# Minibinder substitutions against a phosphoesterase

The target is a phosphoesterase, shown here as a sequence that may be one domain of the protein.

Target sequence: MVKTRTSRMKIGIISDTHDDILNTNKAIDIFSQNNVSIVIHVGDFVAPPVVTEFKRLSKDGVKIIGVLGNNDGEEQGLKEEFEGINGELFKEIGKIKIDNLKFGIYHGTDAKKRQKMIDSKKFDVCIFGHTHQKENYVDEKTVIVLNPGTAHYPVKMNYTHDRYFGESTIMIFDTNDKTCLIYDL

Starting binder, 71 residues: MKRTFQIYAIYDRDGRLVDIRERIGADDDYLDRHERWLKRRYPGARIVYGYFYDVDEFEDYAEELVEELNR

Computed backbone of the complex, before any changes:
């Protein structure tokens, strides 16, 4: 019997933290407890000091990857914080390959650009944020579409004014079986 | 653990509100780091700190600040 070694990477997915430090740290605890190898933050951090919270994951060898969202006006500060934790920050669209899966990562601010990414069929997995709505489906049996929902506690704030989501969530994607588990914060 | 809410109102040297920064559930270590960042981001500004246990009080205060900011 020939045993093949299957690659097994668990990818933590978090978005729209909107300066919720408590929920960001609850998410980090969940990612740590589940031995994720990579965390993808899909944007709307917002203030640069939030990124330092992920340092304890980075110290354990977890790669931290992010894209900017529509509320991330502190671009230089966010870039500097990502550099300080050896992370990678994309300005708009991240294109990365993990376990031979092609990931397209975009905050989702422009709905037409979001749809073009899906329709292009260039990615095995597209990851979005922005809407604060959980998504986990397969488009036309070819592209996995994920949105982890919002990580922040739903309050009316200066830049969000969105209390309709009700739940705060993150996701963990397993590259081995291409499944995604949702965790409430 | 009880969820708390924090807000910084940032006033320029002329006394005009120029920015608002909201936080949820920040501990003292994070708040200290954030204040240092704010002082670098807004040199010479007067920073007024609000701290709330009640989400409705937090939202009411934030709305007052947004009205002031948009004057």

The structures and binding outcomes below were all computed from models and their predicted interfaces; none has been measured.

## Strand 1 and the end of helix 2

The first mutant combined F5W in strand 1 with V66A near the end of helix 2. The pair was predicted to be tolerated, with binding about level with the starting design, which stayed the current lead. F5 had packed against target Y153, and W5 covered both Y153 and V155. At the other position, V66 had rested on target N158, while the smaller A66 had only marginal contact with it. Binder D56 also formed a salt bridge with target R163. One plausible reading is that the larger aromatic ring at position 5 offset the contact lost at 66, though the two substitutions were not separated.

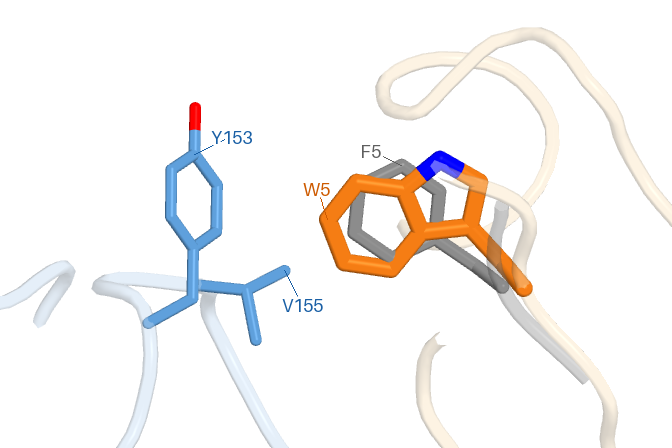
Close-up of F5W with target residues Y153 and V155; the old side chain is gray, the new one orange and the target blue. Throughout, dashed lines are the polar contacts of just the one model drawn; a bond that most other predictions lack is treated as absent in the text.

## Strand 2 and the N-terminal loop

The next mutant carried R21Y and E22Q in strand 2, plus Y53E in a loop. It was predicted to strengthen binding by a large margin, and all three substitutions were carried forward in the new current lead. R21 had formed a salt bridge with target E74; Y21 gave that up and packed on A47 instead. The side chain of E22 had hydrogen-bonded to the backbone of N158, and Q22 kept that bond, added one to the backbone of K156 and stayed packed on M157 and N158. Position 53 had no steady target contact before or after. The extra hydrogen bond from the neutral, polar glutamine may have helped, but the gain belongs to the set.

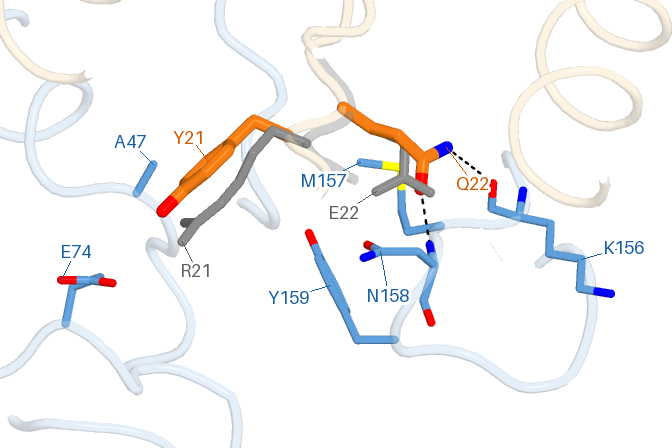
Close-up of E22Q and R21Y with target residues A47, E74, K156, M157 and N158.

R3H and F5L were then tried together. This mutant was predicted to weaken binding severely, and the current lead was kept. R3, in the N-terminal loop, packed on target L22 and Y153 with its positive charge close to that of K26; H3 kept the two packing contacts. F5 had come to cover Y153 and V155 in the lead, whereas L5 retained only slight contact with V155. Elsewhere, the salt bridge between binder R23 and target D19 disappeared, and I24 no longer reached V155 or M157. Leucine is smaller than phenylalanine and has no aromatic ring, which may explain the thinner contact at position 5.

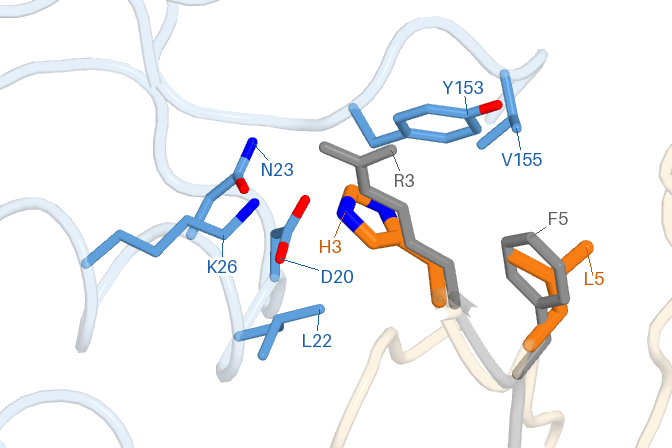
Close-up of R3H and F5L with target residues L22, K26, Y153 and V155.

Q22E came back in the next mutant, this time alongside I24Y. The pair was predicted to be highly damaging, so neither substitution was kept. Q22's hydrogen bonds to the backbone of K156 and N158 were lost, and E22 touched only the edges of target D19 and M157. I24 had paired backbone to backbone with target D19, I21 and L22 while its side chain packed on D20, V155 and M157. Y24 lost the pairing with D19 and the contacts with V155 and M157, though it picked up H152. Since E22 had made good contacts in the starting design, the bulk of tyrosine next to it at 24 may have contributed, but the pair cannot be split.

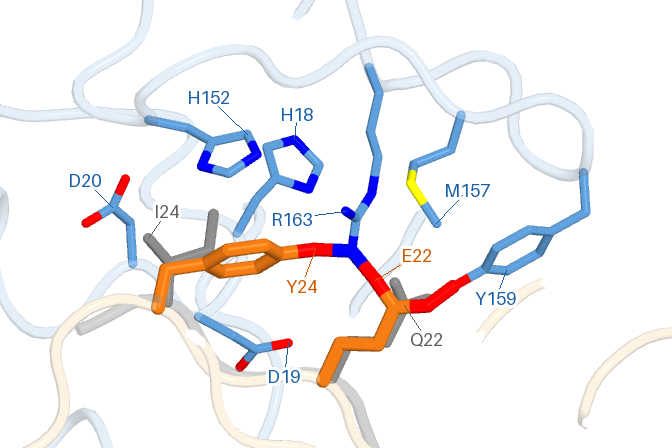
Close-up of I24Y and Q22E with target residues D19, D20, H152 and M157.

R3E was paired with R33Q, which lies in helix 1. A large loss in binding was predicted, and the current lead did not change. R3 had packed on L22 and Y153, while R33 had packed on target T52 and formed a salt bridge with E53. The model gave no reliable placement for this mutant, so its new contacts cannot be read. Neutral glutamine cannot form a salt bridge with E53, which may be part of the cost; the share due to R3E is unknown.

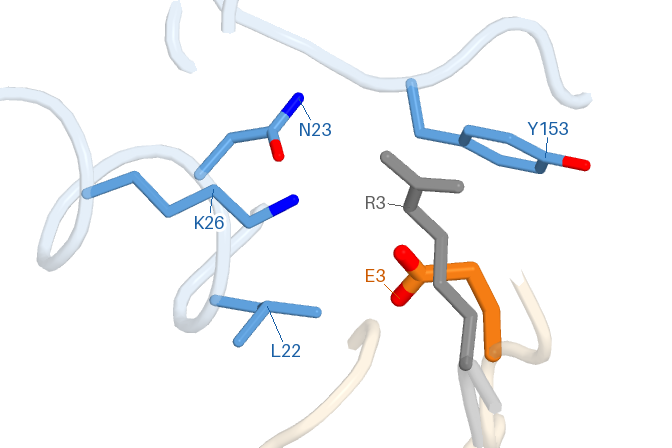
Close-up of R3E laid onto the earlier design's pose, with target residues L22, N23, K26 and Y153.

R3E appeared again, now with Y30R in helix 1. This combination was also predicted to be severely damaging and was dropped. Y30 had packed on target I21, P49, V50 and E53, a largely apolar patch. Once more the predicted complex was too uncertain to show what replaced those contacts. A charged arginine is probably a poor match for the apolar part of that patch, although R3E was present too.

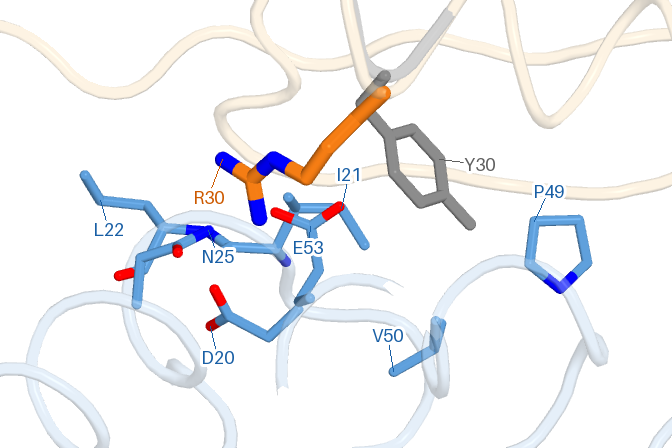
Close-up of Y30R laid onto the earlier design's pose, with target residues I21, P49, V50 and E53.

## The loop at 26 and the face of helix 2

A26E, in the loop after strand 2, was combined with D56Y in helix 2. The mutant was predicted to weaken binding clearly, and the current lead stood. A26 had packed on target I21, and E26 made no steady contact. D56 had formed a salt bridge with target R163; Y56 still packed on that arginine, but uncharged tyrosine cannot replace the salt bridge, a likely part of the loss. Binder R23 also lost its salt bridge with target D19, and Y30 no longer packed on E53.

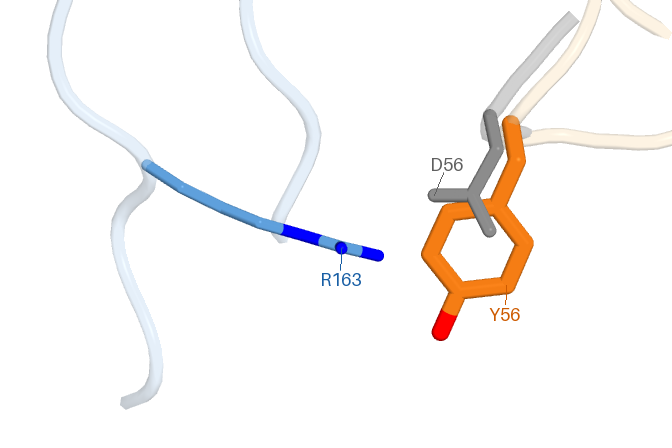
Close-up of D56Y with target residue R163.

Q22Y, R23K and E59M came as a set of three, two in strand 2 and one in helix 2. A plain loss was predicted, and none of them was carried forward. Y22 packed only on M157, without Q22's hydrogen bonds to the target backbone. K23 held on to R23's packing and salt bridge with target D19. M59 packed on V155, K156, M157 and R163, but lost E59's hydrogen bond to the backbone of K156 and its salt bridge with R163. Binder D60 and E63 formed new salt bridges with R163, which evidently did not make up the difference. The likeliest cost is the polar contact given up at 22 and 59, though the two positions were not tested apart.

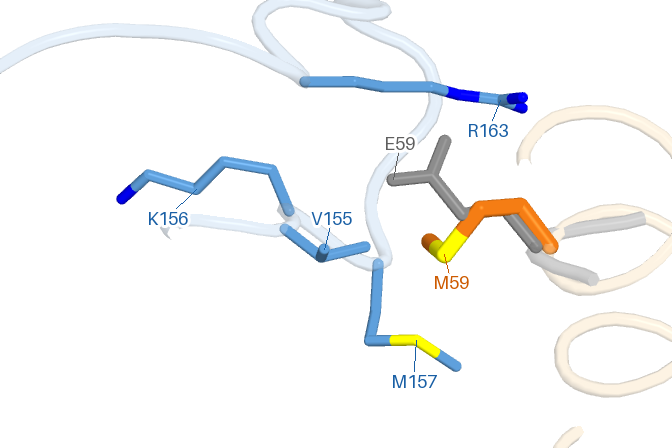
Close-up of E59M with target residues V155, K156, M157 and R163.

## Helix 1 and its neighbours

R3E was next joined by H34M in helix 1. Binding was predicted to drop sharply, and the current lead was retained. E3 lost L22 and kept only a trace of contact with Y153. M34 preserved H34's packing on target P49 and added A47, while binder Y21 moved off A47 and Q22 lost its hydrogen bond to the backbone of N158. Glutamate is shorter than arginine, which may account for the lost contact at position 3. Its opposite charge near K26 brought no visible benefit.

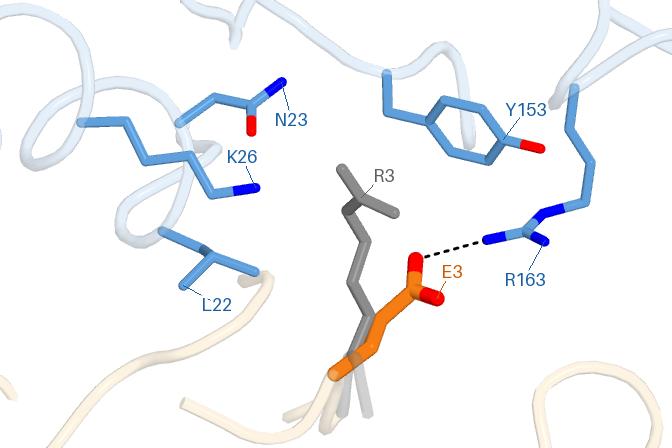
Close-up of R3E with target residues L22, N23, K26 and Y153.

H34V and W37Y changed two positions in helix 1. Together they were predicted to be highly damaging, and the current lead remained in place. V34 still packed on P49. Y37 still packed on P48, P49 and E74, as W37 had, and gained a hydrogen bond to E74. Binder R3 and Y21 even formed new polar contacts with target D20 and E74. The listed contacts therefore do not explain the predicted loss.

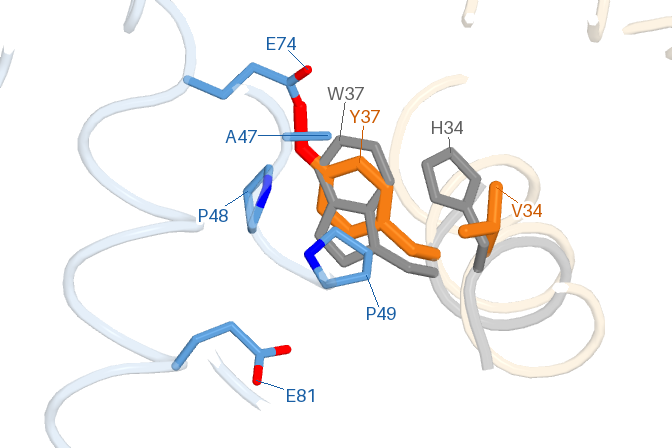
Close-up of W37Y and H34V with target residues A47, P48, P49 and E74.

T4D, Q22T and V55Y were spread over the N-terminal loop, strand 2 and helix 2. The mutant was predicted to be severely damaging and was not adopted. Position 4 had no steady target contact either way, and Y55 kept V55's packing on V155. T22, however, lost every contact that Q22 had made with K156, M157 and N158, leaving a faint touch on target D19. Binder I24 and F58 also withdrew from V155. Threonine is shorter than glutamine and may not have reached that stretch, though three substitutions share the result.

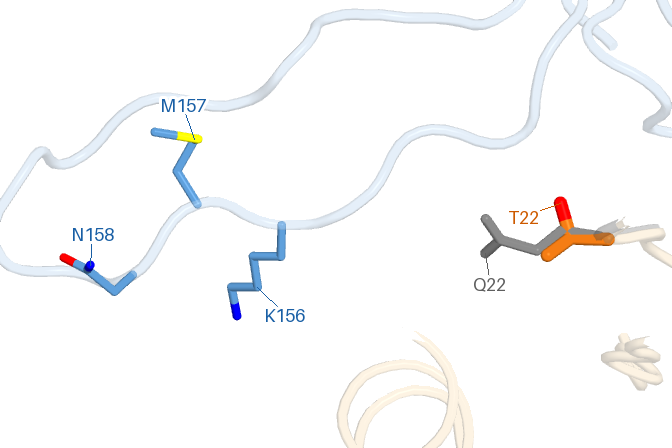
Close-up of Q22T with target residues K156, M157 and N158.

A26E returned with Y30W and E63D. This trio was predicted to weaken binding greatly, so the current lead stayed as it was. A26 had packed on I21, Y30 on I21, P49, V50 and E53, and E63 had only grazed K156. The mutant's placement was too uncertain to say what became of these contacts. Tryptophan is larger than tyrosine and may have crowded the patch, but the model cannot confirm this.

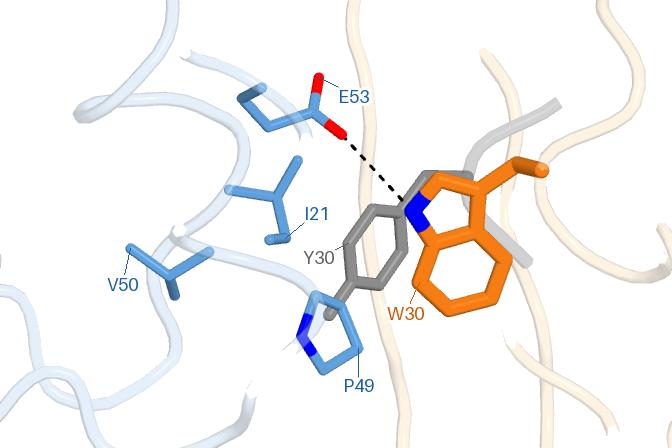
Close-up of Y30W with target residues I21, P49, V50 and E53.

W37F in helix 1 was combined with E59W in helix 2. A large loss was predicted, and both substitutions were left behind. W37 had packed on P48, P49 and E74, while E59 had packed on V155 and K156, hydrogen-bonded to the backbone of K156 and formed a salt bridge with R163. No dependable pose emerged for the mutant. Tryptophan has no charge with which to keep the salt bridge at 59, a possible contributor alongside the smaller ring at 37.

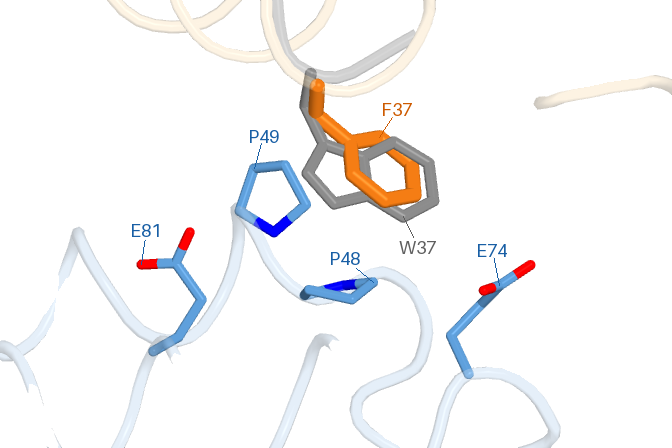
Close-up of W37F with target residues P48, P49 and E74.

## Strand 2 at position 23

R23F was made together with E63D. The pair was predicted to be advantageous by a clear margin, and both substitutions entered the new current lead. F23 continued to pack on target D19 but lost R23's salt bridge with it. D63 formed a salt bridge with K156, which E63 had hardly touched, and binder F58 gained packing on M157. The new charge pairing at 63 may have helped offset the one lost at 23; the separate effects are unknown.

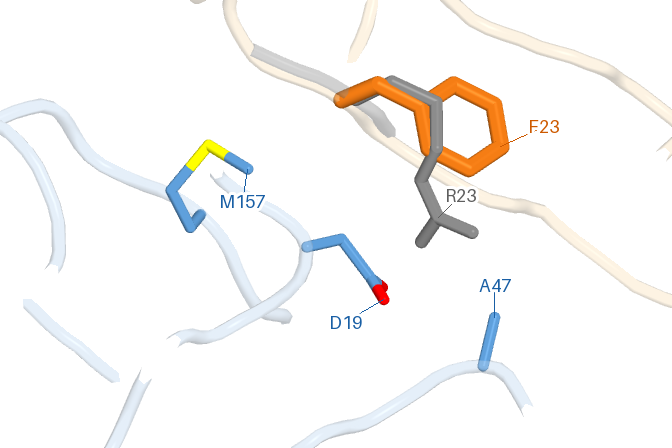
Close-up of R23F with target residues D19, A47 and M157.

M1F, R3K and F23Y followed as a set. The mutant was predicted to weaken binding, a plain loss, and the current lead was unchanged. Position 1 made no steady contact in either form. K3 still packed on Y153 near the like charge of K26, and Y23 packed on target D19, I21 and A47, more than F23 had reached. Binder H34 lost its packing on P49. Overall, these contacts offer no convincing reason for the loss.

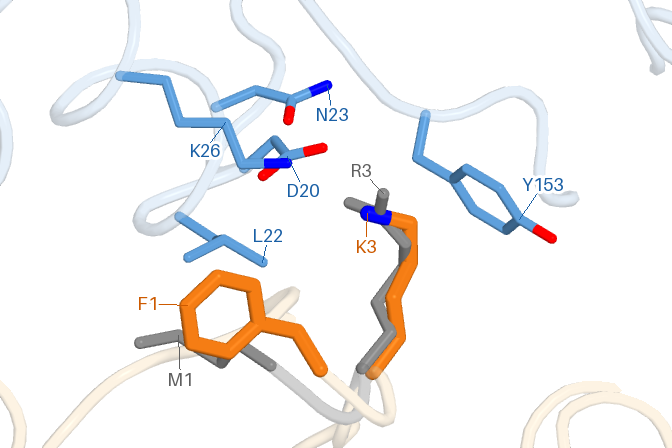
Close-up of R3K and M1F with target residues L22, N23, K26 and Y153.

D12N, in a loop, was paired with F23L. This mutant brought a clear predicted gain, and both substitutions were carried forward into the new current lead. N12, like D12, made no steady target contact. L23 touched target D19 only lightly, less than F23 had. Elsewhere, W37 gained packing on A47, F58 lost M157, and binder D19 no longer sat close to the like-charged E74 of the target. Direct contacts at the two changed positions do not account for the gain.

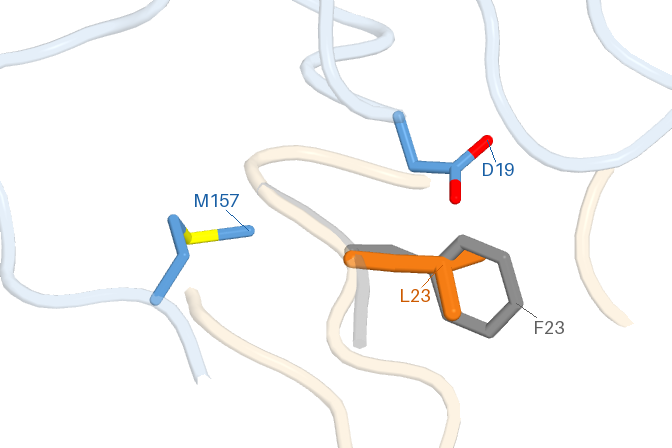
Close-up of F23L with target residues D19 and M157.

R3F was combined with L23H. The mutant was predicted to be severely damaging, and the current lead was not replaced. In that lead, R3 packed on L22 and Y153 and hydrogen-bonded to N23. F3 kept the packing but lost the hydrogen bond. H23 packed on target D19, yet binder F5 and I24 both lost Y153, and Q22 lost its bond to the backbone of K156. Phenylalanine has no polar group in its side chain to replace the bond to N23, which may be part of the cost.

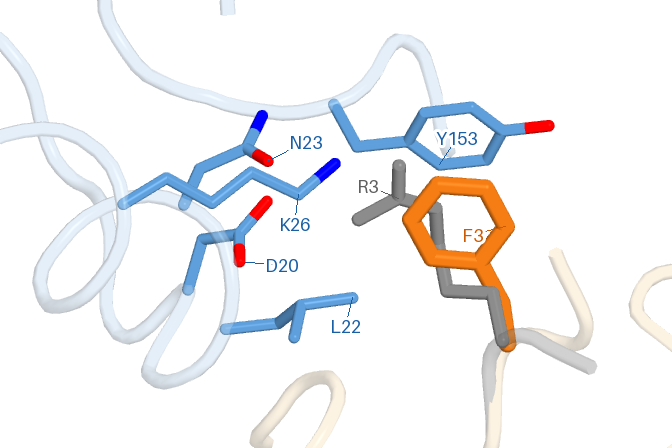
Close-up of R3F with target residues L22, N23, K26 and Y153.

## The final design

The best design overall was the mutant that introduced D12N and F23L. Relative to the starting binder it carries D12N, R21Y, E22Q, R23L, Y53E and E63D, and it is predicted to bind far more strongly.

Final binder sequence: MKRTFQIYAIYNRDGRLVDIYQLIGADDDYLDRHERWLKRRYPGARIVYGYFEDVDEFEDYADELVEELNR

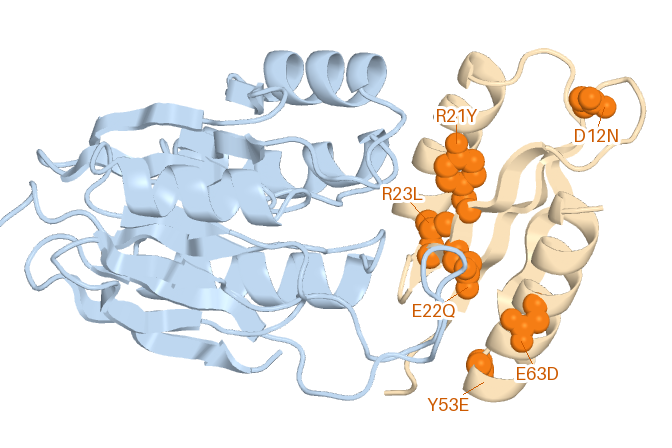
The whole final complex, with the target in pale blue, the binder in pale orange and the side chains that differ from the start as orange spheres.

## What this target wants from a binder

The predictions favor a strand 2 that pairs closely with the target loop at I21, L22 and D19. I24 carries that pairing, and a medium-sized apolar side chain looks safest there. Position 22 suits glutamine, which bonds to the backbone of K156 and N158; glutamate, tyrosine and threonine all appeared in losing mutants, always with other changes. Position 23 is more open. Phenylalanine and then leucine came with predicted gains, so a salt bridge to target D19 seems dispensable.

Arginine is the favored choice at position 3, since histidine, glutamate, lysine and phenylalanine all came with losses, though never alone. Position 5 appears to want an aromatic side chain against Y153 and V155. A small residue at 26 is the cautious choice beside I21.

On helix 1, Y30 and W37 cover the patch from P48 to V50, and every replacement tried there accompanied a large predicted loss. R33 faces E53, and R41, which was never varied, faces E74.

Helix 2 meets K156 and R163 and seems to want acidic residues at 56, 59 and 63, with aspartate at 63. Swapping the acids at 56 or 59 for uncharged side chains is best avoided. Most of these substitutions were tested in combination, so each preference is a starting point for single-substitution tests.